# Swapping side chains in an antibody against a MoaD/ThiS family protein

The target is a bacterial protein of the MoaD/ThiS family, whose members are small sulfur carriers. The binder is an antibody Fv, made of heavy-chain (HC) and light-chain (LC) variable domains.

Target sequence: MKVKVKFFATFRELFGGEAKEVELGSGSNIQDLLNLLCDSRQRRQEIFDRSGKLRPYIKILKNGRDIKFLEGVRIELEGEPIQFLGGIHAKLADGDMVAIFPPVGGG

Starting design: VH: EVQLVESGGGLVQPGGSLRLSCAASGFTLDDYEIHWVRQAPGKGLEWVASIRIDLGITSYADSVKGRFTISADTSKNTAYLQMNSLRAEDTAVYYCARENYYDDPEGTTTIDFLAYWGQGTLVTVSS VL: DIQMTQSPSSLSASVGDRVTITCRASQSIRKSLAWYQQKPGKAPKLLIYSASSLQSGVPSRFSGSRSGTDFTLTISSLQPEDFATYYCQQSFNDPFTFGQGTKVEIK

The site is an arginine-rich patch, with Arg41, Gln42, Arg44, Gln45 and Glu46 in helix, and Ser40, Arg50, Ser51, Gly52, Arg55 and Pro103 in loops. Every structure and binding outcome here comes from computation, not from experiment.

Antibody residues carry HC or LC and are numbered sequentially along each chain; residues without a chain label are the target's. Each trial starts from the best design so far and is compared with it.

## Trial 1: HC R52Q

Q: HC Arg52, in CDR-H2, packs against Arg50 and hydrogen-bonds to its backbone, bringing like charges together. What does neutral glutamine do here?

A: Predicted affinity hardly moves, and the swap is set aside. Glutamine keeps the hydrogen bond and the packing, while HC Asp54 gains a salt bridge to Arg50. The repulsion apparently costs little.

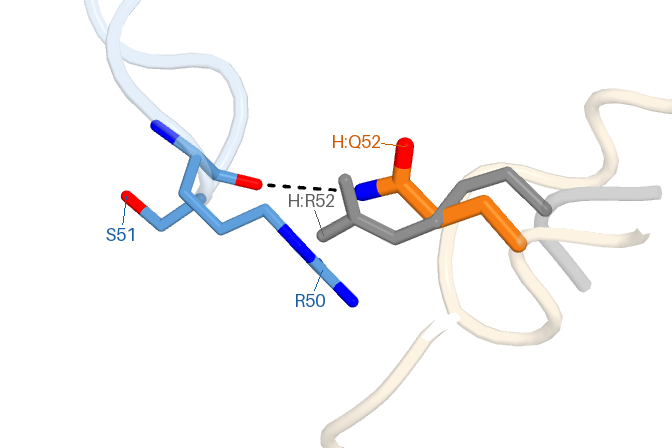
HC R52Q beside Arg50 and Ser51, with the old side chain gray, the new one orange and target residues blue. Dashes in these pictures mark polar contacts in a single prediction; the text counts only contacts that most of the models share.

## Trial 2: HC E33W/Y101K/E106Q

Q: HC Glu33, in CDR-H1, forms a salt bridge with Arg41. In CDR-H3, HC Tyr101 lies against Arg50 and HC Glu106 grazes Tyr57. What follows from tryptophan, lysine and glutamine, respectively?

A: The variant is predicted to bind far more weakly and is dropped. It has no reliable placement on the target. Removing acids and adding a lysine plausibly suits this positive patch poorly, though no swap is tested alone.

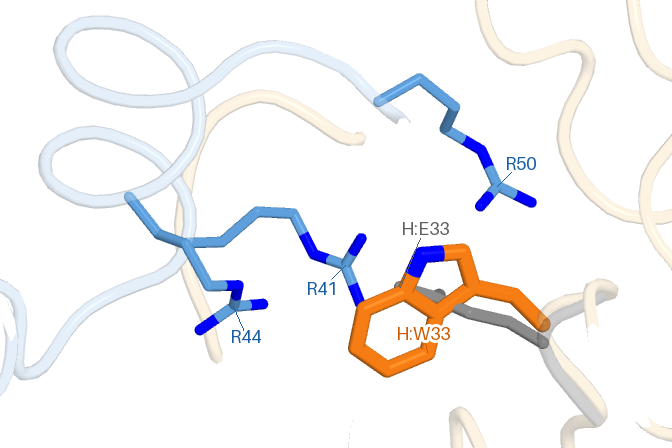
HC E33W, overlaid on the earlier design's pose, with Arg41, Arg44 and Arg50.

## Trial 3: HC S50Q/Y101D and LC N93M

Q: HC Ser50 only brushes Arg41, and HC Tyr101 rests on Arg50. LC Asn93, in CDR-L3, hydrogen-bonds to the backbone of Arg41 and Gln42, and also bonds to and packs against the Gln42 side chain. How do glutamine, aspartate and methionine fare?

A: Predicted affinity falls sharply, so none is kept. The complex cannot be modelled with confidence. Methionine lacks asparagine's amide and aspartate lacks tyrosine's ring; either loss could matter, as could the bulkier glutamine.

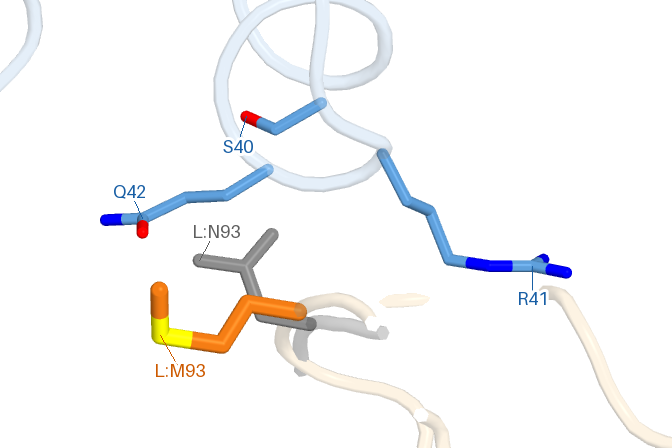
LC N93M with Ser40, Arg41 and Gln42.

## Trial 4: HC E33V

Q: Suppose only HC Glu33 changes, exchanging its salt bridge with Arg41 for a small hydrophobic side chain. What happens?

A: This swap alone is predicted to weaken binding greatly, and the glutamate stays. No dependable binding geometry emerges. Valine has neither the charge nor the reach to pair with Arg41, which suggests that this salt bridge anchors the interface.

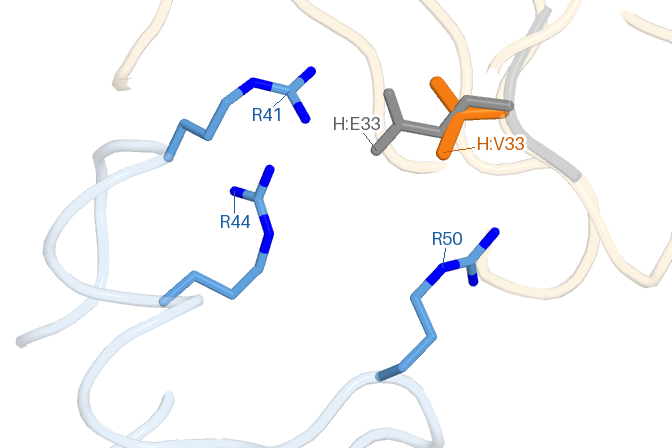
HC E33V, superimposed on the earlier design's pose, with Arg41, Arg44 and Arg50.

## Trial 5: HC I57V/T109L and LC N93G

Q: HC Ile57 packs against Arg44, HC Thr109 lightly contacts Gln45, Glu46 and Arg55, and LC Asn93 bonds to Arg41 and Gln42. What comes of valine, leucine and glycine in their places?

A: Binding is predicted to be much weaker, and the set is discarded. The antibody's position becomes uncertain. Losing the asparagine's hydrogen bonds is one candidate cause, but reduced packing on Arg44 or a leucine among polar neighbours may contribute.

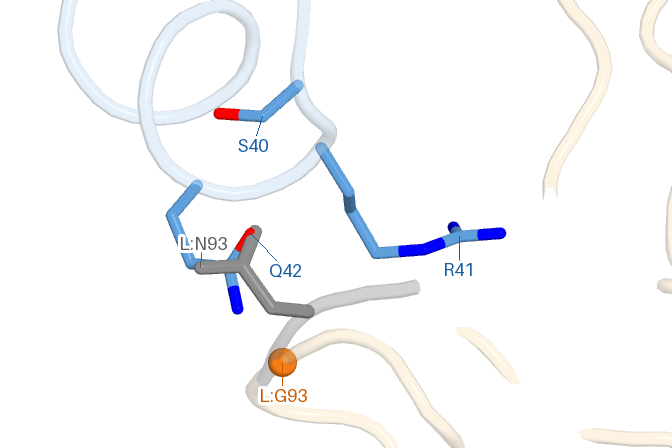
LC N93G near Ser40, Arg41 and Gln42.

## Trial 6: HC E33D/H35F/Y101F

Q: HC Glu33 pairs with Arg41, HC His35 just reaches that arginine, and HC Tyr101 covers Arg50. What if the acid is shortened and both rings become phenylalanine?

A: Predicted affinity drops steeply, and the design stays as it was. Again there is no trustworthy model of the complex. Aspartate may be too short for Arg41, or the rings' polar groups may matter; this trial cannot separate the possibilities.

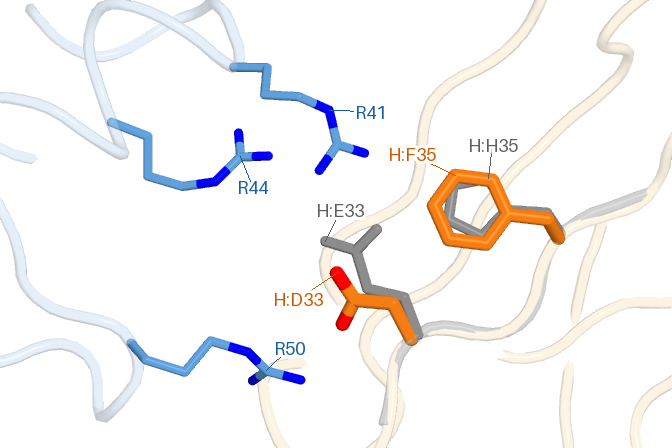
HC E33D/H35F, placed on the earlier design's pose, with Arg41, Arg44 and Arg50.

## Trial 7: HC R52E

Q: HC Arg52 sits against Arg50 and bonds to its backbone. What does reversing the charge do?

A: The swap is predicted to weaken binding and is not kept. The glutamate makes no lasting target contact, and HC Asp31 loses its backbone hydrogen bond to Arg50. HC Glu99 gains a salt bridge to Arg41 and HC Thr110 now leans on Arg50, without making up the difference. Arginine and glutamine side chains can donate a hydrogen bond, whereas charged glutamate cannot, so donating probably matters more here than charge.

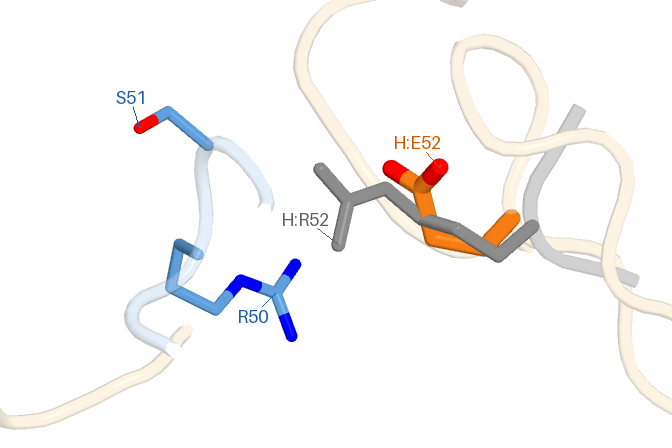
HC R52E next to Arg50 and Ser51.

## Trial 8: LC F92L

Q: LC Phe92, in CDR-L3, packs against Gln42. How does a smaller, aliphatic leucine compare?

A: It is predicted to bind more tightly, and this becomes the best design so far. Leucine packs against the same glutamine, so the contacts do not explain the gain. Perhaps it fits there more easily than a rigid ring.

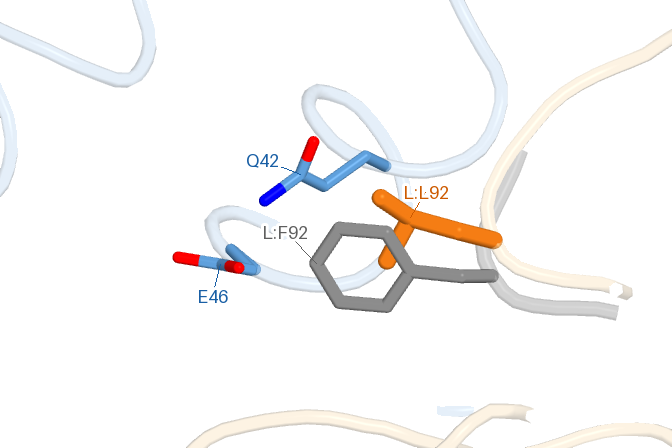
LC F92L with Gln42 and Glu46.

## Trial 9: HC Y101W/T109W and LC F96E

Q: HC Tyr101 lies on Arg50, HC Thr109 skims Gln45, Glu46 and Arg55, and LC Phe96 packs against Arg41. What do two tryptophans and a glutamate bring?

A: Together they are predicted to weaken binding severely, and all are dropped. No convincing docked arrangement appears. The tryptophans may crowd the interface, or Arg41 may need the aromatic face more than another acid.

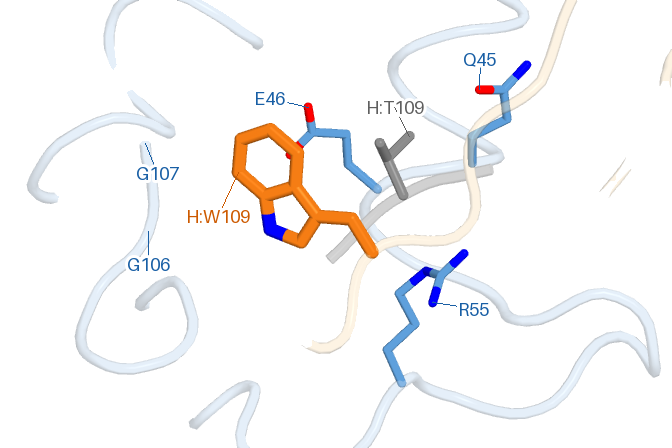
HC T109W with the target's Gln45, Glu46, Arg55, Gly106 and Gly107.

## Trial 10: HC R52Q

Q: With LC Leu92 in place, HC Arg52 still packs against Arg50 and bonds to its backbone. How does glutamine do in this setting?

A: Predicted binding is essentially unchanged, so arginine remains. Glutamine preserves both interactions, HC Asp54 again pairs with Arg50, and HC Leu55 settles against Ser51. Additional contacts need not raise predicted affinity.

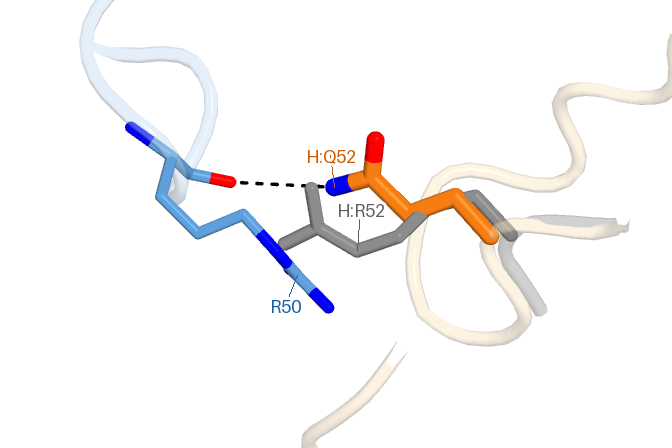
HC R52Q alongside Arg50.

## Trial 11: HC N100D

Q: HC Asn100, in CDR-H3, has no persistent contact with the target. What is the effect of a negative charge here?

A: Predicted affinity holds level, and the swap is left out. Aspartate finds no steady partner either. An acid seemingly adds little merely by being near a positive patch.

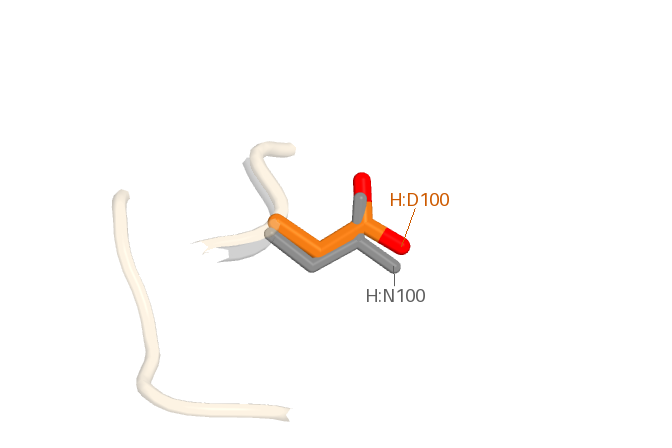
HC N100D, with no target residue close enough to be drawn.

## Trial 12: LC N93D

Q: In the best design so far, LC Asn93 hydrogen-bonds to the backbone of Arg41 and Gln42. What about aspartate?

A: The variant is predicted to bind about as well, and asparagine is retained. Aspartate makes the same backbone bonds, probably through a similarly placed side-chain oxygen. That fits the poor showing of the methionine and glycine variants, although those carry other swaps too.

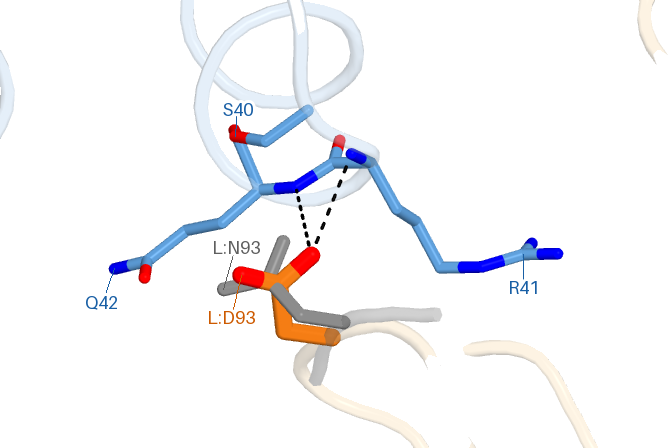
LC N93D beside Ser40, Arg41 and Gln42.

## Trial 13: HC T58I/E99T/G107N

Q: HC Thr58, in CDR-H2, has no stable target contact. In CDR-H3, HC Glu99 forms a salt bridge with Arg50, and the HC Gly107 backbone bonds to Arg55. Where do isoleucine, threonine and asparagine take the design?

A: Predicted affinity rises, and all three are carried forward. None of the new residues contacts the target steadily, so the salt bridge and backbone bond are gone and their contacts do not explain the result. A better-shaped CDR-H3 is possible, but no single swap can take the credit.

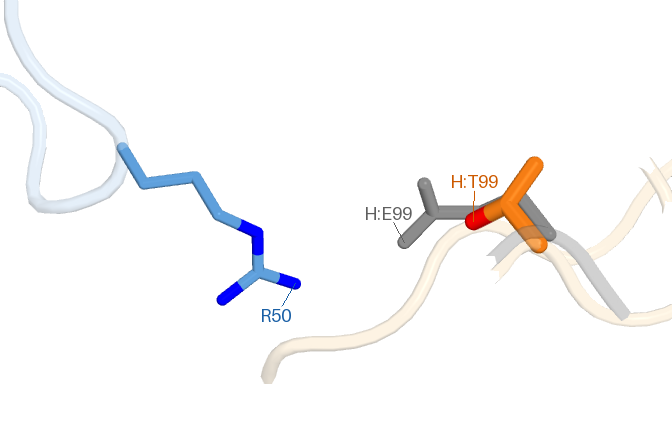
HC E99T with Arg50.

## Trial 14: HC L55T and LC R30K/L92F

Q: HC Leu55 grazes Arg50, Ser51 and Gly52. LC Arg30, in CDR-L1, forms a salt bridge with Glu46, and LC Leu92 rests on Gln42. What do threonine, lysine and a return to phenylalanine give?

A: The combination is predicted to bind more weakly and is set aside. Threonine has no steady contact, lysine keeps the salt bridge, and phenylalanine packs against Gln42. HC Asn107 gains backbone and side-chain hydrogen bonds to Arg55. Undoing the leucine swap is a likely contributor, given trial 8, but the others may share the cost.

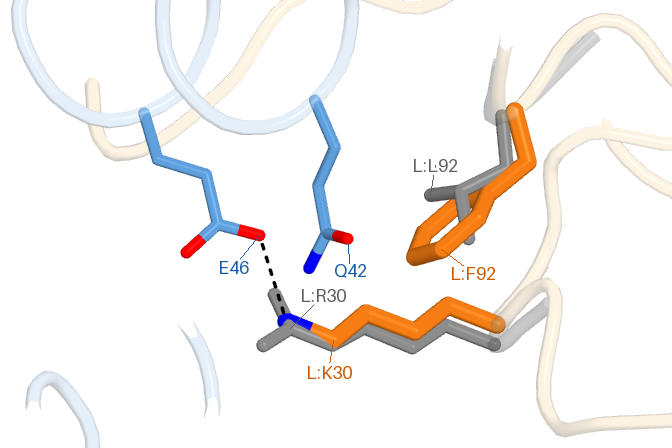
LC R30K/L92F with Gln42 and Glu46.

## The final design

The overall best comes from trial 13 and carries HC T58I/E99T/G107N and LC F92L. It is predicted to bind far more tightly than the start, with a confidently modelled interface.

Final design: VH: EVQLVESGGGLVQPGGSLRLSCAASGFTLDDYEIHWVRQAPGKGLEWVASIRIDLGIISYADSVKGRFTISADTSKNTAYLQMNSLRAEDTAVYYCARTNYYDDPENTTTIDFLAYWGQGTLVTVSS VL: DIQMTQSPSSLSASVGDRVTITCRASQSIRKSLAWYQQKPGKAPKLLIYSASSLQSGVPSRFSGSRSGTDFTLTISSLQPEDFATYYCQQSLNDPFTFGQGTKVEIK

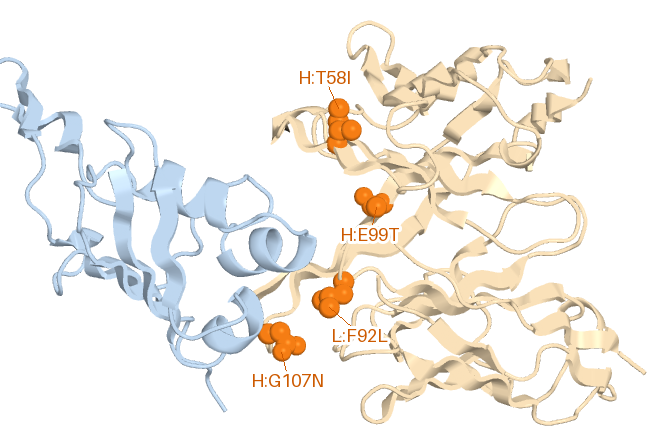
The whole final complex, with the target pale blue, the binder pale orange and side chains that differ from the start as orange spheres.

## What this target wants from a binder

The predictions favor surrounding Arg41 with the acids HC Glu33, HC Asp112 and LC Asp94, plus the ring of LC Phe96. Of these, only HC Glu33 is tested alone, and replacing it with valine is very costly.

At Arg50, they favor a hydrogen-bond donor, arginine or glutamine, at HC 52. HC Asp31 adds a backbone bond and HC Tyr101 supplies packing. Every variant replacing that tyrosine fares badly, though always alongside other swaps. The salt bridge from HC Glu99 appears dispensable.

Along the helix, they favor leucine over phenylalanine at LC 92, and asparagine or aspartate at LC 93. The final model also keeps LC Arg30 paired with Glu46 and HC Ile57 against Arg44. In CDR-H3, HC Thr108 and HC Thr110 bond to Arg55, HC Thr108 packs against Pro103, and HC Thr109 bonds to the Gln45 backbone.

The predictions argue against giving up HC Glu33, placing glutamate at HC 52, or replacing several core contacts at once. On this positive surface, an acid seems useful only where it can reach a partner.